Substitutions in a nanobody directed at a DUF7352 domain-containing protein

The target is a DUF7352 domain-containing protein from Candidatus Woesebacteria bacterium RBG_13_36_22.

Target sequence: MKTIWKYKLSLDNSNDISVPYASQNIRIPIRSVILDVQEQRGIPCLWALVEDTNKIVERHIRIYGTGHKIDQFDQHVYIGTFQFHDYGLVFHVFEFIDK

Starting nanobody, numbered sequentially along the chain: QVQLVESGGGLVQAGDSLRLSCAASGRTSSLLTVAWFRQAPGKEREFVAAIILKIGFTYYADSVRGRFTISKDNAKNTVNLRMNSLKSEDTAIYYCAADEKAYDYDELRPENFDYWGQGTQVTVSS

However plausible, all structures and binding outcomes here are computed, not measured.

1. The first variant combines F57L, A102W and Y105Q. The binder's Phe57 (CDR2) contacts target Leu11, Asn13 and Phe91. In CDR3, Ala102 meets target Leu89, while Tyr105 rests against His68 and shares a backbone hydrogen bond with Thr66. The predicted loss is large, leaving the starting design as the baseline. No reliable binding mode emerges; either lost ring, or crowding by tryptophan, could be responsible.

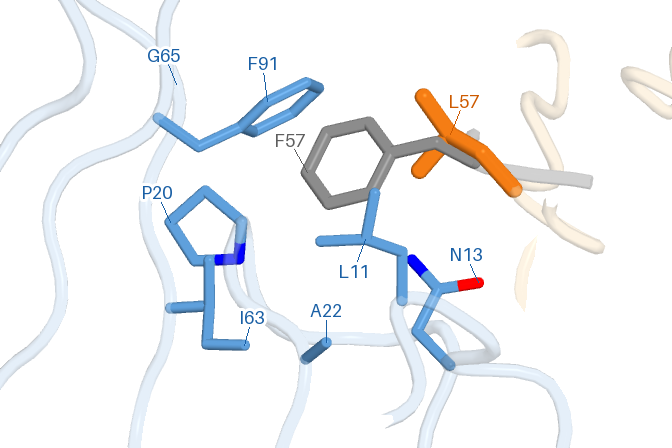
F57L near target Leu11, Asn13 and Phe91, with the old side chain gray, the new one orange and target residues blue. In every panel, a dashed line is a polar contact in that particular model; the text follows the consensus of the predictions, so the two can differ.

2. D106Y replaces a CDR3 aspartate that only grazes target Thr66. The modelled interaction is essentially unchanged, and the baseline stands. Tyrosine makes fuller contact with Thr66, but added contact evidently need not bring a benefit.

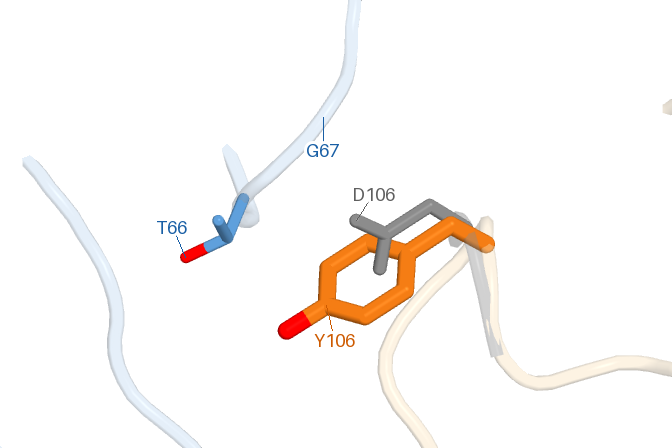
D106Y beside target Thr66 and Gly67.

3. L32F enlarges a CDR1 leucine lying against target Tyr87, and F57Y adds a hydroxyl to the ring facing target Leu11, Asn13 and Phe91. By the model, the variant is less likely to bind, so it is set aside. Both residues keep their partners, and the contacts do not explain the decline.

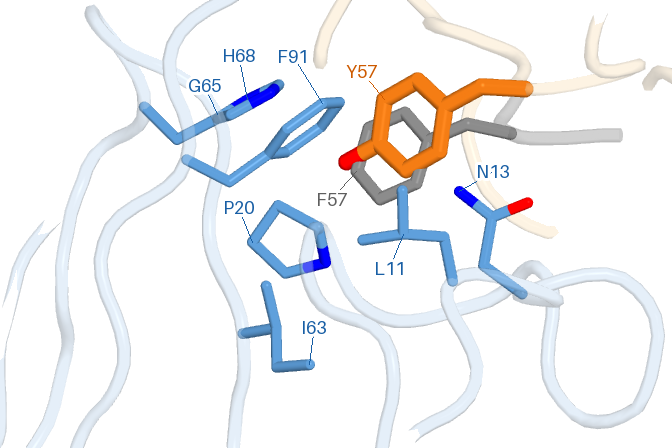
F57Y with target Leu11, Asn13 and Phe91.

4. G56D, Y103W and D104Y alter a CDR2 glycine that brushes target Asn13, a CDR3 tyrosine marginally touching Leu89, and a CDR3 aspartate against Thr66. The modelled interaction gets much weaker, and none is kept. The binder cannot be placed with confidence, perhaps because all three add bulk or because glycine's flexibility is lost.

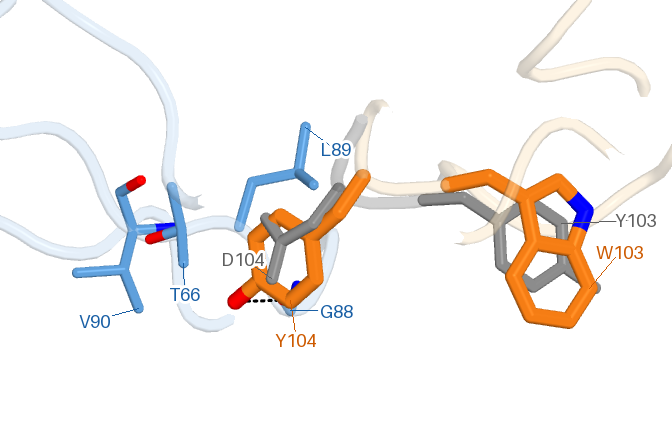
D104Y and Y103W near target Thr66, Gly88, Leu89 and Val90.

5. G56D is next joined by A102E and Y105A, at positions facing target Asn13, Leu89 and Thr66/His68, respectively. A large predicted loss follows, and the baseline is unchanged. The complex is uncertain, but a charge beside nonpolar Leu89 and removal of the ring against His68 are both plausible liabilities.

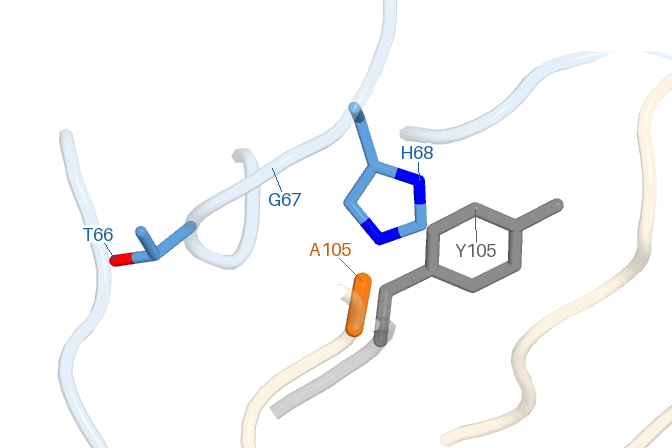
Y105A beside target Thr66, Gly67 and His68.

6. I52W, I55F and F57S rework CDR2, where Ile52 contacts target Leu89, Ile55 meets Phe84, Tyr87 and Phe91, and Phe57 adjoins Leu11, Asn13 and Phe91. The model finds this variant far less likely to bind, and it is dropped. No dependable arrangement results. Enlarging two isoleucines while shrinking a ring may spoil the fit to this largely hydrophobic surface.

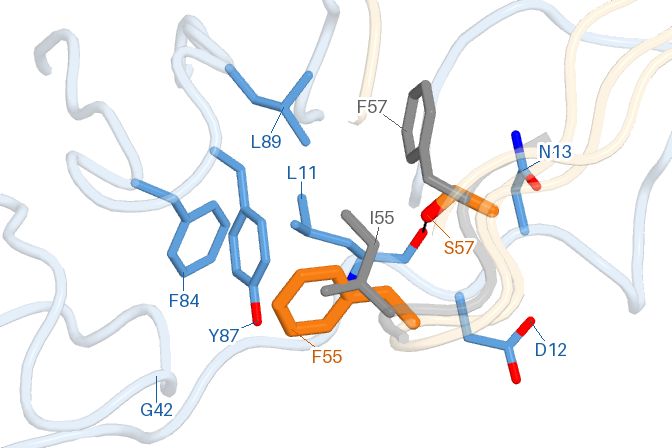
I55F and F57S among target Leu11, Asn13, Phe84, Tyr87 and Leu89.

7. F57H places a polar ring where phenylalanine meets target Leu11, Asn13 and Phe91, and A102I enlarges the alanine against Leu89. The modelled interaction weakens sharply, so neither is retained. Its geometry is unresolved; histidine may be too polar here, or isoleucine too bulky.

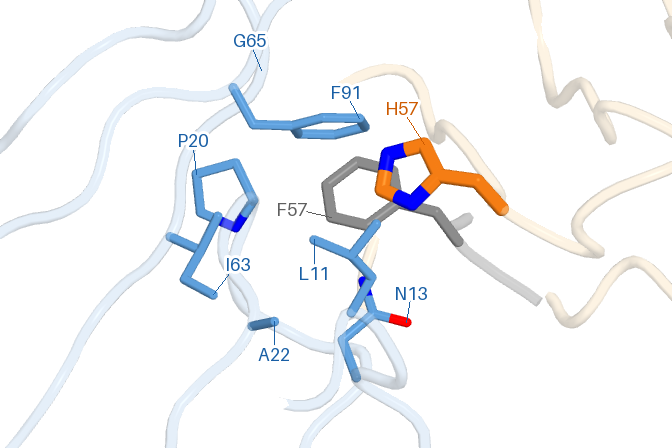
F57H near target Leu11, Asn13 and Phe91.

8. T58F replaces a CDR2 threonine with two hydrogen bonds to target Asn13, one through the backbone, while D104L replaces the aspartate against Thr66. The result is a large predicted loss, and the baseline holds. No credible complex is obtained. Both substitutions exchange a small polar group for a larger hydrophobic one, and their effects cannot be separated.

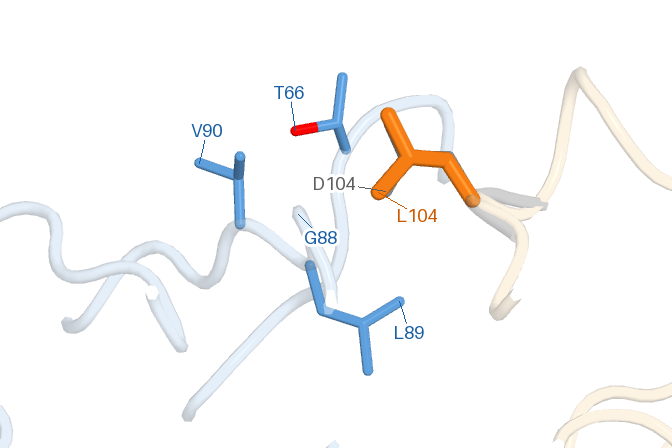
D104L near target Thr66, Gly88, Leu89 and Val90.

9. L32K introduces a charge at the contact with target Tyr87, and Y105M substitutes a flexible chain for the ring against His68. The variant is less likely to bind, by the model, and is discarded. Its placement is doubtful, possibly because neither chain reproduces the original packing.

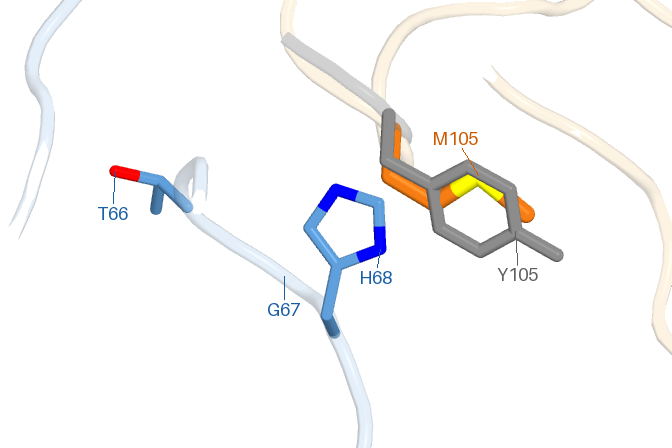
Y105M beside target Thr66, Gly67 and His68.

10. Y59W in CDR2 and Y105K in CDR3 replace two tyrosines that both contact target His68. The modelled interaction becomes far weaker, leaving the baseline in place. With no trustworthy structure, one can only suggest that disturbing both neighbours of His68 is costly.

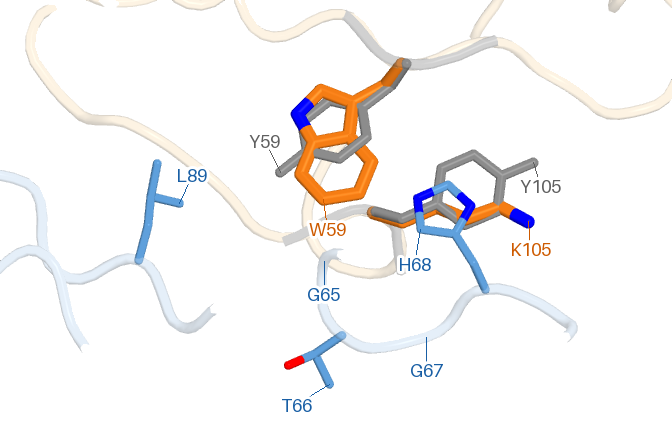
Y105K and Y59W around target Thr66, Gly67 and His68.

11. K54Y and A102W put aromatic rings in place of a CDR2 lysine against target Tyr87 and the alanine against Leu89. A predicted loss results, and neither is carried forward. The binding mode is again uncertain. Every variant enlarging Ala102 has fared poorly, hinting at limited room, although none changes it alone.

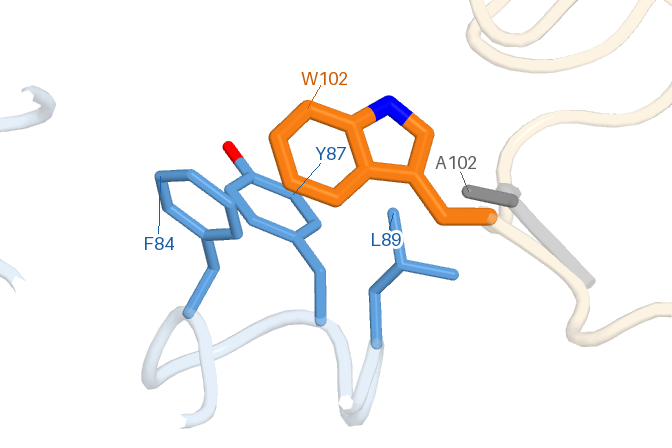
A102W near target Phe84, Tyr87 and Leu89.

12. L32F is paired with Y105L, changing the contacts with target Tyr87 and Thr66/His68. By the model, binding is much less likely, and the baseline remains. The binder has no well-defined position. Since Phe32 allowed one in variant 3, suspicion falls more on the loss of Tyr105.

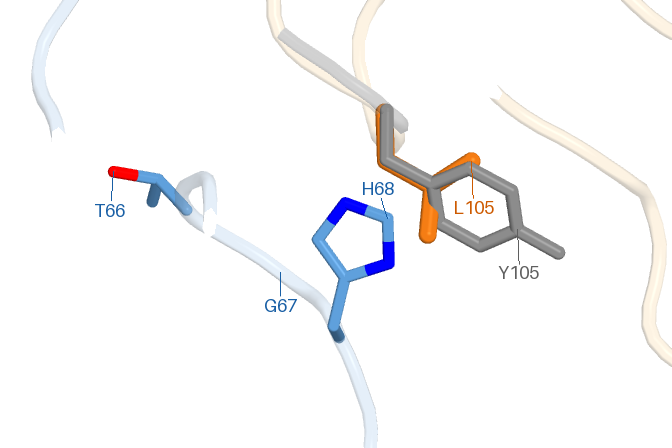
Y105L beside target Thr66, Gly67 and His68.

13. F57W enlarges the ring against target Leu11, Asn13 and Phe91; Y103F removes a hydroxyl from the residue skimming Leu89; and D104N neutralizes the aspartate against Thr66. The predicted gain is large, and this variant becomes the baseline. Trp57 keeps the old partners and adds target Ala22 and Tyr64, while Phe103 remains peripheral. Asn104 still meets Thr66, gains Leu89, and hydrogen-bonds to the backbone of target Gly88 and Val90. The broader ring probably fills more of the site, and an amide can donate hydrogen bonds that a carboxylate cannot, but no substitution can be credited individually.

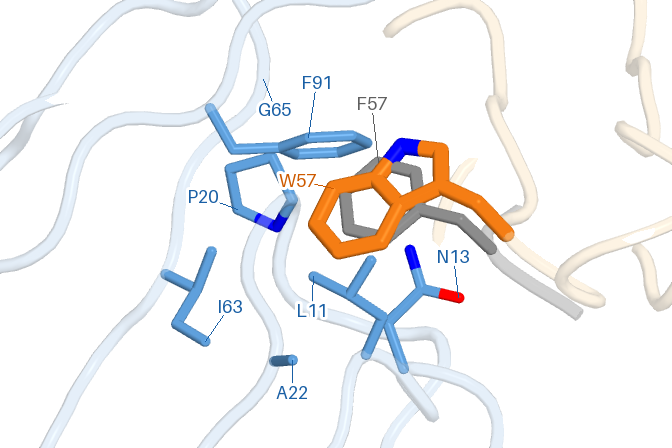
F57W among target Leu11, Asn13, Ala22, Ile63 and Phe91.

14. K54F alone replaces the lysine against target Tyr87. The modelled interaction gets stronger, and Phe54 joins the baseline. It contacts target Phe84 and Leu89 as well as Tyr87, suggesting that this patch suits a hydrophobic ring better than a charged chain. The loss in variant 11 may therefore reflect A102W, tyrosine's hydroxyl or the different background.

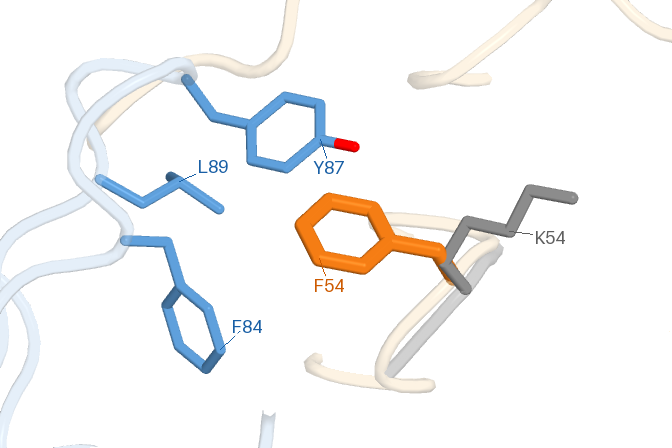
K54F with target Phe84, Tyr87 and Leu89.

15. T58V replaces the threonine hydrogen-bonded to target Asn13, and D106Y again replaces the aspartate at the edge of Thr66. The model makes this variant more likely to bind, and both enter the baseline. Val58, similar in shape to threonine, keeps the backbone bond and trades the other for packing against Asn13; Tyr106 settles against Thr66. The neutral result of D106Y in variant 2 points toward valine, but the background has changed, so credit remains uncertain.

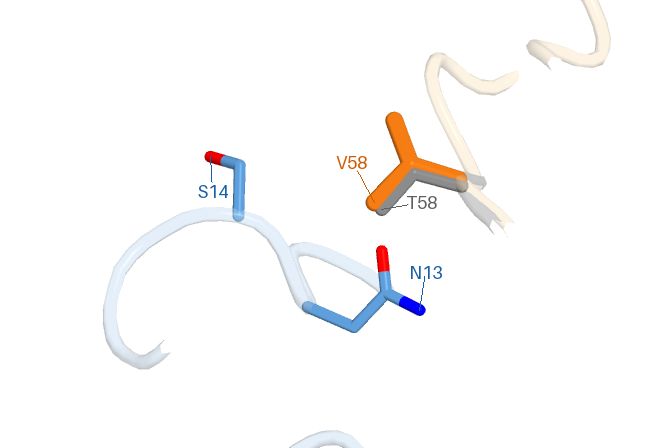
T58V beside target Asn13 and Ser14.

16. W57E replaces the tryptophan that now contacts target Leu11, Asn13, Tyr21, Ala22, Ile63, Tyr64 and Phe91. This single substitution brings a large predicted loss, so Trp57 stays. No convincing complex remains, probably because glutamate covers less surface and brings a charge into a mostly nonpolar site.

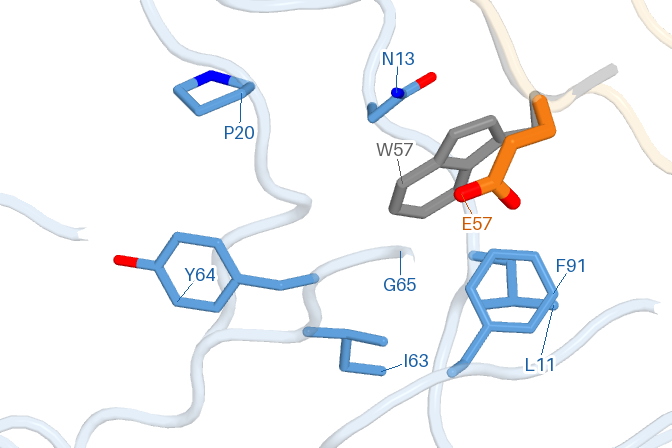
W57E, laid onto the earlier design's pose, near target Leu11, Asn13, Ile63, Tyr64 and Phe91.

17. L32I, N104S and Y105P alter the leucine against target Tyr87, the asparagine bonded to Gly88 and Val90, and the tyrosine against His68. The modelled interaction is much weaker, and the baseline is retained. The orientation is unreliable. Serine may be too short to bridge the target backbone, and proline both removes the aromatic group and constrains CDR3.

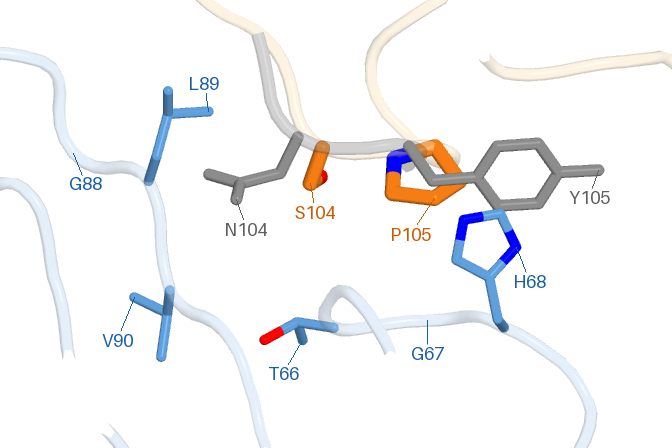
Y105P and N104S near target Thr66, His68, Gly88 and Val90.

18. N104W alone replaces the asparagine that contacts target Leu89 and hydrogen-bonds to Gly88 and Val90. Binding becomes far less likely, by the model, and Asn104 is kept. Tryptophan touches target Thr66, Leu89 and Val90 but makes neither hydrogen bond. Elsewhere, Val58 gains target Ser14, while Trp57 loses Tyr21 and Tyr106 loses Thr66. Bulk apparently cannot replace the amide's bonds and may shift the interface.

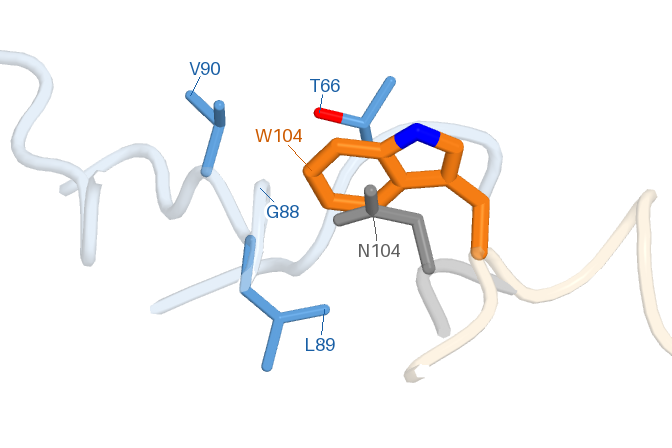
N104W with target Thr66, Gly88, Leu89 and Val90.

The best design is variant 15, which carries K54F, F57W, T58V, Y103F, D104N and D106Y. It has a confidently modelled interface and is predicted to be far more likely to bind than the starting nanobody.

Final sequence: QVQLVESGGGLVQAGDSLRLSCAASGRTSSLLTVAWFRQAPGKEREFVAAIILFIGWVYYADSVRGRFTISKDNAKNTVNLRMNSLKSEDTAIYYCAADEKAFNYYELRPENFDYWGQGTQVTVSS

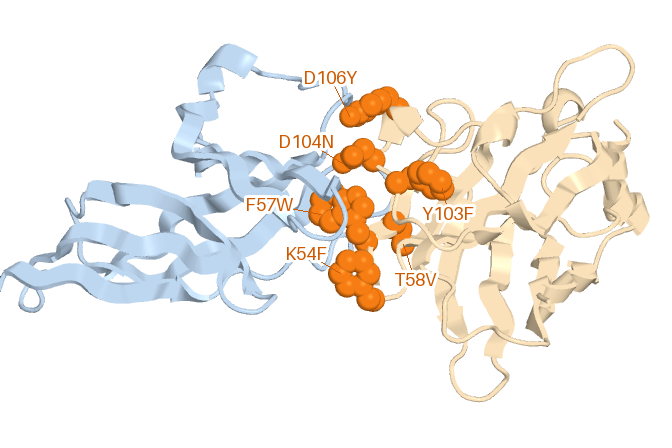
The final complex, with the target pale blue, the binder pale orange and side chains differing from the start as orange spheres.

The predictions favor a broad, hydrophobic aromatic at binder position 57, with tryptophan spanning target Leu11, Ala22, Ile63, Tyr64 and Phe91. They also favor nonpolar residues over the target's Phe84, Tyr87 and Leu89, including Phe54, Ile55, Leu32 and a small Ala102. Position 104 calls for a compact amide able to hydrogen-bond to the backbone of target Gly88 and Val90. The evidence for these preferences is most direct at positions 54, 57 and 104, where single substitutions were examined.

Around this core, the favored design keeps Tyr105 against target His68, Tyr106 against Thr66, and Val58 backbone-bonded to Asn13. Its framework residues Tyr60, Arg65 and Gly66, never varied, engage the target loop from Ile17 to Pro20. The predictions argue against negative charge at 57 and bulk at 104 and, less directly because other substitutions accompanied them, against enlarging Gly56 or Ala102 and replacing Tyr105.